Antibody variants against a DUF6455 domain-containing protein

The target is a DUF6455 domain-containing protein, with the sequence: MLDTRPNQPLGDEKEHYWLVQRMAQANGTDLVAAVDAGLLTQADWAGMVQRCRGCQWAEGCQRWLDRPVDALRETPEACVNHAWFAELQDWLRE

The binder is an antibody Fv, which starts as: VH: QVQLVQSGAEVKKPGSSVKVSCKASGGTFSRSVFHWVRQAPGQGLEYLGYINLIRDEINYNEKFKGRVTITADKSTSTAYMELSSLRSEDTAVYYCARPIRNKGGTVEQYWGQGTMVTVSS VL: DVVMTQSPLSLPVTLGQPASISCRSSQSLLFYFLLAFLKWFQQRPGQSPRRLIYKTSDRDSGVPDRFSGSGSGTDFTLKISRVEAEDVGVYYCMQSYQEPYTFGQGTKLEIK

Structure prediction before any mutation:
């Protein structure tokens, strides 16, 4: 049954969309400001979600995000979008 | 403070080219995206394209492919839009626009005053 | 290209009364729910356009709270709770979801 598929299935689009949003909240990346300034296009945003859908650390990411903390945290190195978040944060700091 | 000042009105013959300038002050020029929009007399707004100076990315509306060139000169803080092979249908006011992130984290969009380009025989 | 269709194209309104402008996109603009690529612009007579609303419902700095935006999917609305004389002009919706970015045809608001 699983062997009939040509490739491993990507993670659920809606679940990973939320994981990216939750990661942005946790690390303080203002995605709306980035989109609004033209720094993050719809294609860029889709790319972040698609990379997250291929992430092998999704369960770890969810556990990390589920921890009840009040302070912003640095993006985990295990996040497949780590470089993207770093780039966006650099843009937004001015 | 933040200001976009465009070049003056131009009258052009069909088949020629026009290059509209948009001089920016305030903010950091190299950390901006510049959008170009036009409006024919009595008509609505039409998007031409953008230059993203952060990523060195340019996008053109396919309707104008081959005729529109968008550039920027960081040394003069000026963005440019050039339209070639002009037709009478290209008669319009041309605008540049620039989103800027303000201190409160909000993004404001600044517009140039517009440049009237008239194409007539 | 994403087609943006506004209704009505002409909107005469009595001063102090509400106004409502509709915008419909030819495809959904709500990509992954939380990011909306729908904006509203105002162009007063003889002036450059001015952005009023971004992300479907968020007002730009300095925009009066009588302006509100709403909608999802393909159907979006700009409302003015009480029209003032300074609101005369043409209103455009715009999508920045898919290149090329496109505007609606415009809605001309006039005081009758």

Binder residues carry H: for the heavy chain or L: for the light chain, numbered sequentially along each, and target residues have no prefix. All structures and binding outcomes here come from computation, and none is measured.

The site is mostly helical. The light chain, chiefly through CDR-L1, faces the aromatic residues Y17, W18 and W45, along with Q42. The heavy chain covers the loop at G38 and L39 and a stretch where W84, W91 and L92 mix with the acidic E87, D90 and E94. Each step makes one or more swaps in the parent sequence, meaning the best design so far.

What's the verdict on H:Y50R, in CDR-H2?

Prediction: Neutral, with binding about unchanged. The tyrosine only grazes T41, and arginine does little more, brushing G38 and T41, while H:V33 shifts from G38 to L39. This position seems too peripheral for the choice between a ring and a charge to matter. The parent sequence stays.

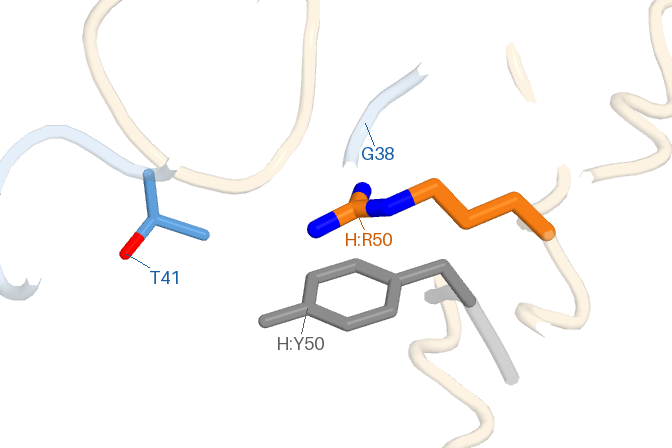
H:Y50R beside G38 and T41, with the old side chain in gray, the new one in orange and target residues in blue. Dashes in these pictures mark polar contacts in a single prediction; the text counts only contacts that most of the models share.

Does the L:F31L variant retain less affinity for the target than the parent sequence?

Prediction: No, it retains about the same. In CDR-L1, leucine lies against Q42, W45 and A46 as phenylalanine does, and its backbone adds a hydrogen bond to W45. A smaller hydrophobic side chain apparently suffices in this setting, but the swap is not kept.

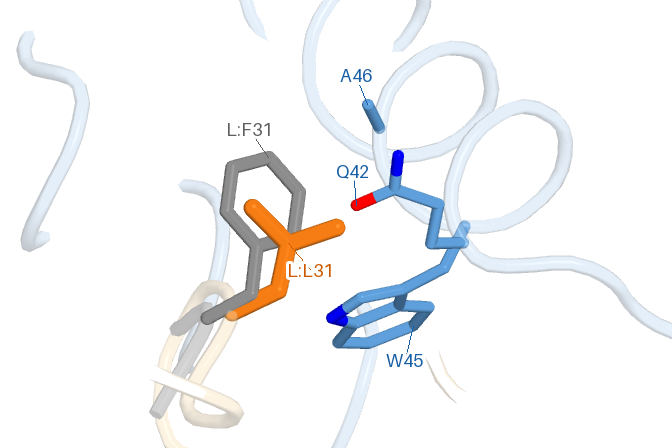
L:F31L with Q42, W45 and A46.

Does L:L35I reduce the binder's affinity for the target?

Prediction: Yes, it reduces it. This CDR-L1 leucine has no lasting contact with the target, so direct contacts do not explain the loss, and the variant cannot be placed reliably. Isoleucine branches closer to the backbone and may disturb the loop's shape. Leucine stays.

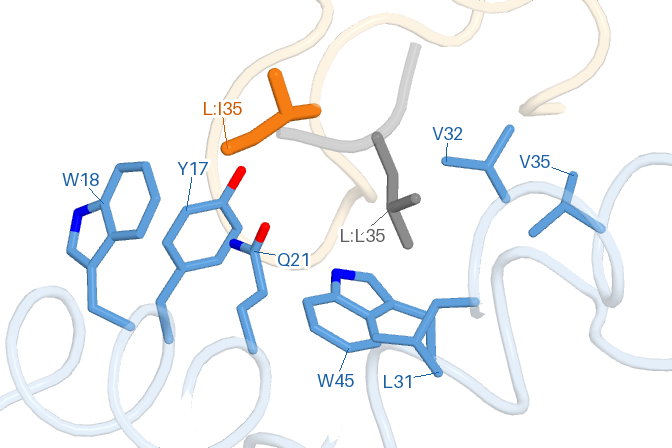
L:L35I with target residues including Y17, W18, V35 and W45.

Is the variant with H:R101G, L:F31Y, L:F33D and L:L38F worse at binding than the parent sequence?

Prediction: No, it is better, and it becomes the parent sequence. In CDR-L1, L:Y31 keeps Q42 and W45 and reaches Y17 in place of A46. L:D33 still touches W18 but exchanges the phenylalanine's packing against Y17 for a hydrogen bond. Between them, L:Y32 leaves W45 and V49 and meets K14. Neither residue at L:38 steadily touches the target.

In CDR-H3, glycine gives up the arginine's packing and backbone hydrogen bond at L92, and only skims W91 and E94. A better fit around Y17, which offers both a ring and a hydroxyl, may outweigh that loss, but no single swap can take the credit.

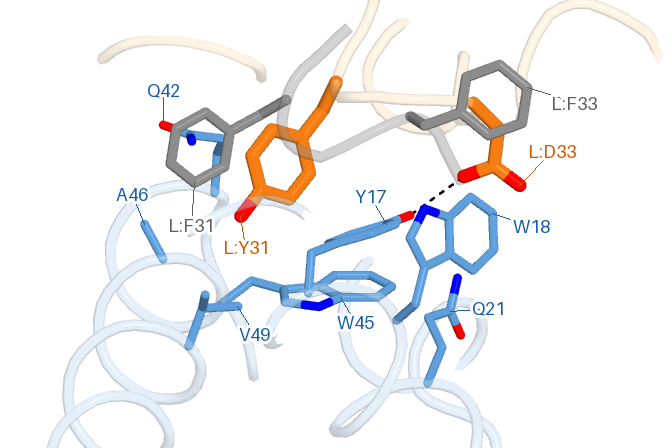
L:F31Y and L:F33D with target residues including Y17, W18, Q42 and W45.

Can you tell me whether H:I54Y damages the interface?

Prediction: No, binding likely holds. In CDR-H2, tyrosine keeps the isoleucine's contacts with L39, E87 and W91 and adds hydrogen bonds to D90 and the E87 backbone. These bring no clear gain, perhaps because they merely replace bonds to water. The swap is set aside.

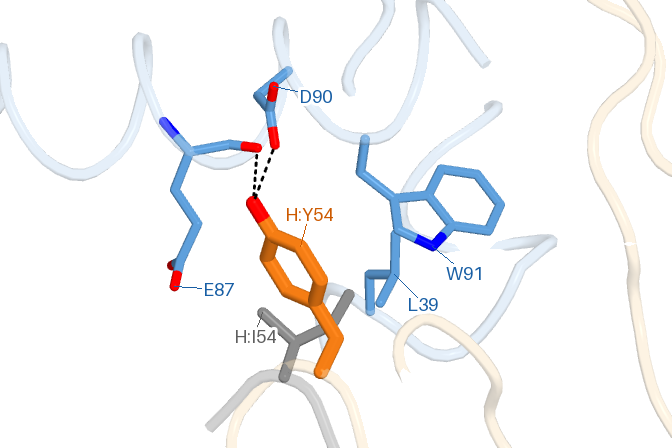
H:I54Y among L39, E87, D90 and W91.

How does the variant with H:R55N and L:Y97T stack up against the parent sequence on binding?

Prediction: Far behind it. In the parent sequence, H:R55 of CDR-H2 forms a salt bridge with D44, hydrogen-bonds to the L39 backbone and lies along W84 and E87, while L:Y97 of CDR-L3 rests on Q42. The variant has no dependable bound model. Asparagine lacks arginine's reach and charge, and threonine offers less surface than tyrosine, so either could be responsible. Both are dropped.

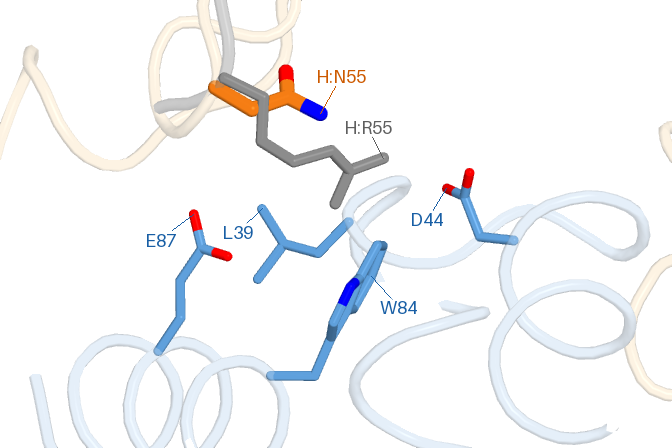
H:R55N near L39, D44, W84 and E87, with the variant laid onto the earlier design's pose.

What's the verdict on H:R55Y, H:P99Y, L:Y31F and L:F37H together?

Prediction: Unfavourable, with much weaker binding. The swaps remove the charge at H:55, put a large ring where H:P99 meets A37, take the hydroxyl from L:Y31, and make L:37, which touches V35 and Q42, more polar. How this variant would sit is uncertain. Like the previous step, it suggests that the acidic patch favours arginine, though neither isolates that effect. Nothing is carried forward.

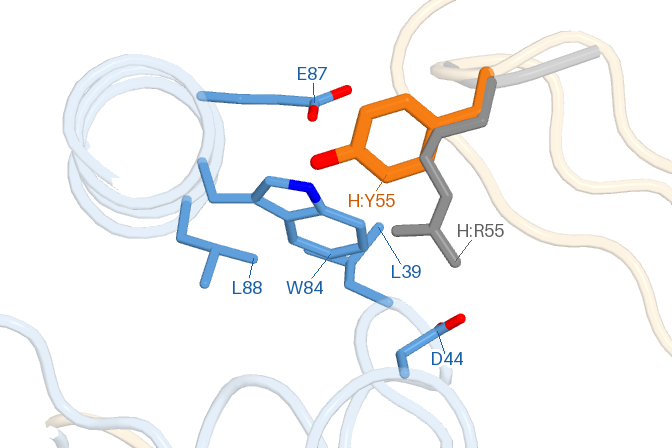
H:R55Y near L39, D44, W84, E87 and L88, with the variant laid onto the earlier design's pose.

Does the variant with H:R31V and H:V33W retain less affinity than the parent sequence?

Prediction: Yes, far less. In CDR-H1, H:R31 forms a salt bridge with D90 and has packing and hydrogen bonds with D90 and W91, while H:V33 nestles against L39. No trustworthy pose emerges for the variant. Valine cannot pair with an acid, and tryptophan may crowd the target's loop, but the effects cannot be separated. Neither swap is kept.

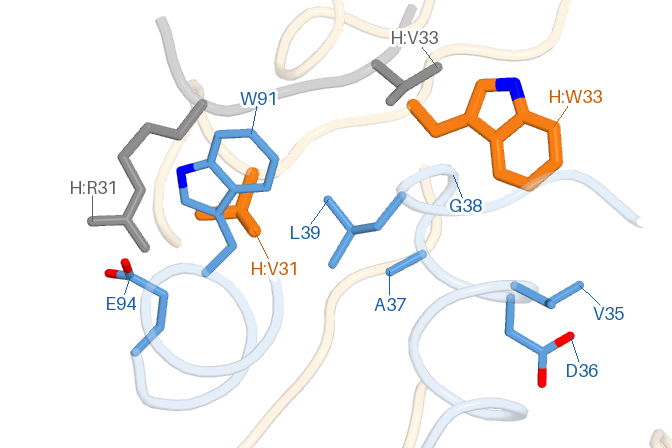
H:R31V and H:V33W with target residues including G38, L39, W91 and E94.

Does L:E99L reduce the binder's affinity for the target?

Prediction: Yes, it reduces it sharply. This CDR-L3 glutamate scarcely reaches T41, and leucine makes no persistent contact, so the contacts leave the size of the loss unexplained. The glutamate might support the binder's own loops, and it stays.

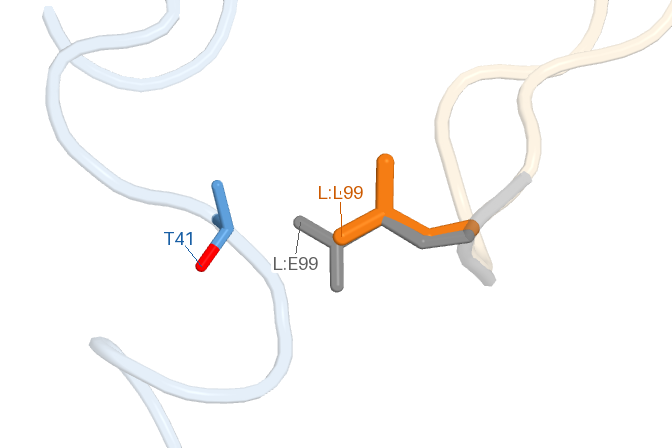
L:E99L beside T41.

Is the L:Y31L variant worse at binding the target than the parent sequence?

Prediction: Yes, it is much worse. Tyrosine spans Y17, Q42 and W45, whereas leucine holds only W45. L:D33 also loses Y17 and W18, and H:R31 loses its salt bridge to D90. Leucine is tolerated here in the starting design, so the need for a ring seems to depend on context, possibly arising once L:F33 is gone. Tyrosine stays.

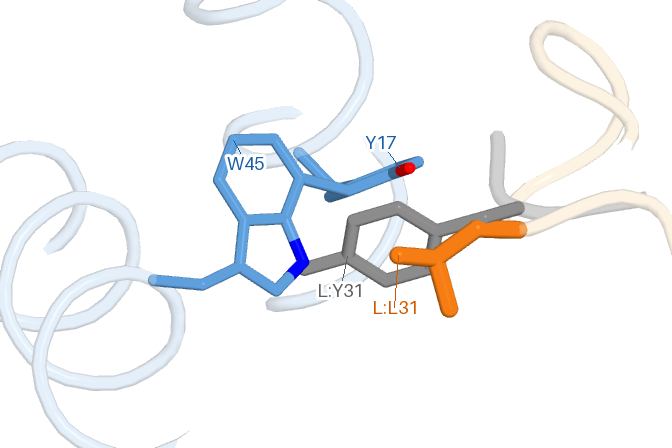
L:Y31L with Y17 and W45, the old binder laid onto the new pose.

Can you tell me whether H:T28R damages the interface?

Prediction: No, binding likely holds. This CDR-H1 threonine hydrogen-bonds to E94. Arginine stays in touch with E94 and forms salt bridges to it and to D90, but H:R31 loses its packing and backbone hydrogen bond at D90. The arginines may be competing for the same acid, cancelling any gain. The parent sequence is unchanged.

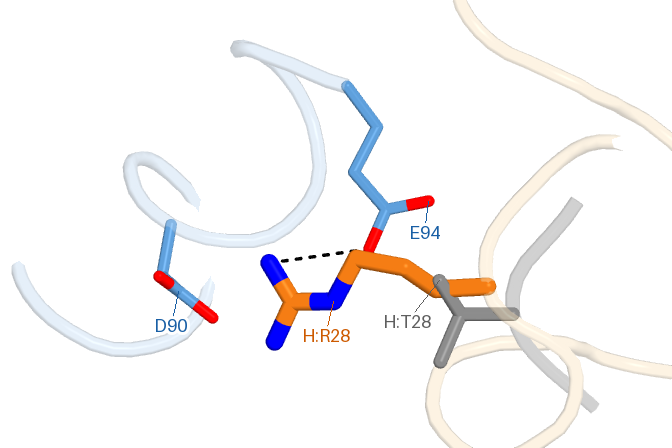
H:T28R with D90 and E94.

How does the L:L34V variant stack up against the parent sequence on binding?

Prediction: Behind it. This CDR-L1 leucine leans on W45, while valine meets W18 instead. Elsewhere, L:Y31 loses Q42, H:V107 loses D36, and the salt bridge from H:R31 to D90 goes. The shorter side chain may let the whole binder settle differently. Leucine is retained.

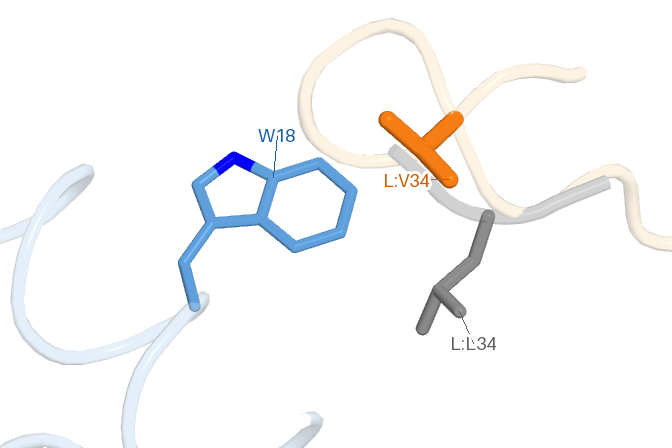
L:L34V with W18, the old binder laid onto the new pose.

What's the verdict on H:P99V with H:V107I, both in CDR-H3?

Prediction: Unfavourable, with far weaker binding. Valine touches A37 as proline does, and isoleucine keeps A33 and A37 while trading D36 for W91. H:N52 gains a hydrogen bond to the G38 backbone and L:Y31 gains A46, while H:R55 slips off E87. These modest changes do not account for so large a drop. Proline's rigidity may matter, or space beside the alanines may be tight. Both swaps are discarded.

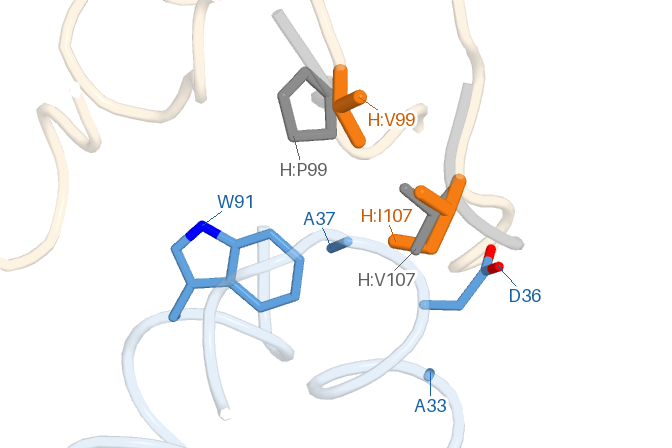
H:P99V and H:V107I with A33, D36, A37 and W91.

Does the variant with H:I54L and L:L30Q retain less affinity than the parent sequence?

Prediction: No, it holds more, and both swaps join the parent sequence. H:L54 keeps L39 and E87 but releases W91. Neither residue at L:30 has a stable target contact, yet further along CDR-L1, L:Y31 gains A46 and L:L34 gains Y17. Glutamine may help that loop settle, or leucine's shape may suit H:54 better, and this step cannot tell which.

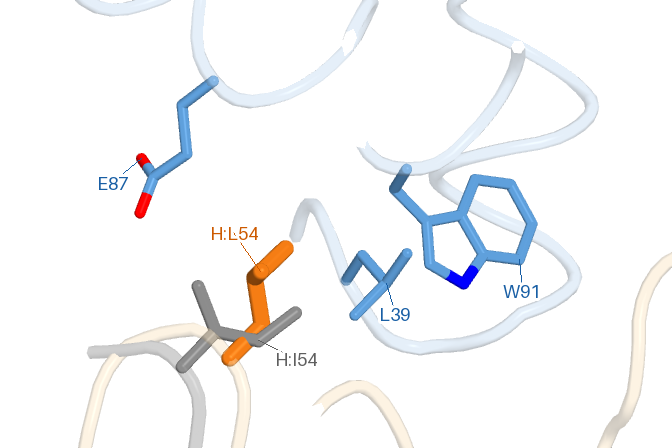
H:I54L with L39, E87 and W91.

Does H:G101K reduce the binder's affinity for the target?

Prediction: No, it raises it, and the swap is kept. Where glycine hardly reaches W91, lysine lies along W91 and L92 and hydrogen-bonds to the backbones of L92 and E94. Its hydrocarbon stem plausibly suits the hydrophobic side chains, and its positive tip the carbonyls at the helix end. Made alone, this swap accounts for the gain.

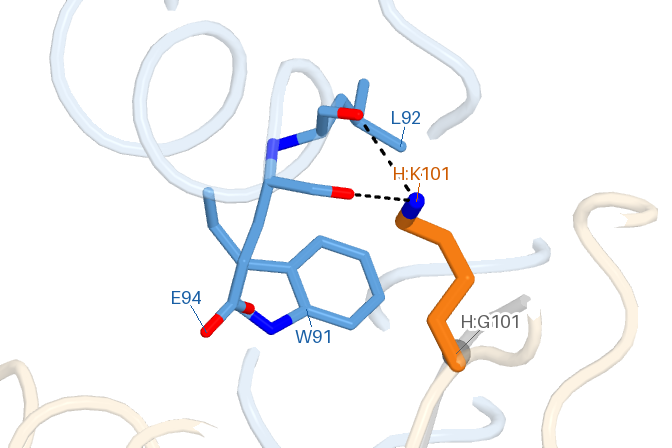
H:G101K with W91, L92 and E94.

That variant is the best overall and is predicted to bind far better than the start. It carries H:I54L, H:R101K (by way of glycine), L:L30Q, L:F31Y, L:F33D and L:L38F, and its interface is modelled with confidence.

Its sequence is: VH: QVQLVQSGAEVKKPGSSVKVSCKASGGTFSRSVFHWVRQAPGQGLEYLGYINLLRDEINYNEKFKGRVTITADKSTSTAYMELSSLRSEDTAVYYCARPIKNKGGTVEQYWGQGTMVTVSS VL: DVVMTQSPLSLPVTLGQPASISCRSSQSLQYYDLLAFFKWFQQRPGQSPRRLIYKTSDRDSGVPDRFSGSGSGTDFTLKISRVEAEDVGVYYCMQSYQEPYTFGQGTKLEIK

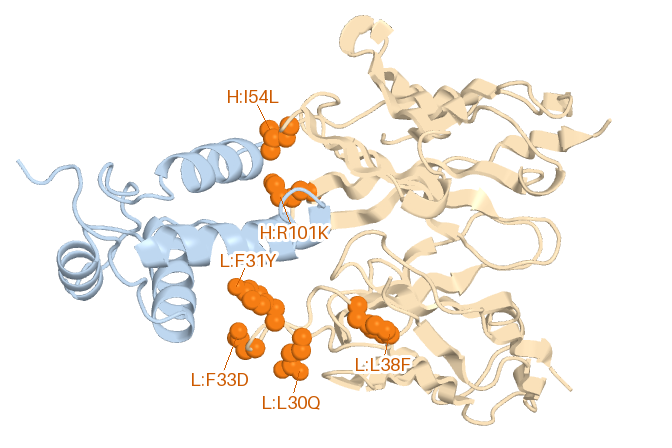
The whole final complex, with the target in pale blue, the binder in pale orange and side chains that differ from the start as orange spheres.

What does this target want from a binder?

On the aromatic face around Y17, W18 and W45, the predictions favour a CDR-L1 that combines packing with hydrogen bonding: tyrosine at L:31, aspartate at L:33 and leucine at L:34, alongside the unchanged L:Y32. Toward the acidic end of the target they favour long, positive side chains, with lysine at H:101 and probably arginine at H:31 and H:55, which pair with D90 and E87 in the final model. Between these regions, compact H:V33, H:P99 and H:V107 cover the stretch from A33 to L39, with a hydrophobic residue at H:54 beside them.

The predictions argue against a smaller side chain at L:34, or at L:31 in the reworked loop, and against combinations that remove those arginines or add bulk near A37 and L39. They also favour keeping L:L35 and L:E99, although these hardly meet the target. Extra polar contacts at H:28 or H:54 bring no clear predicted benefit on their own.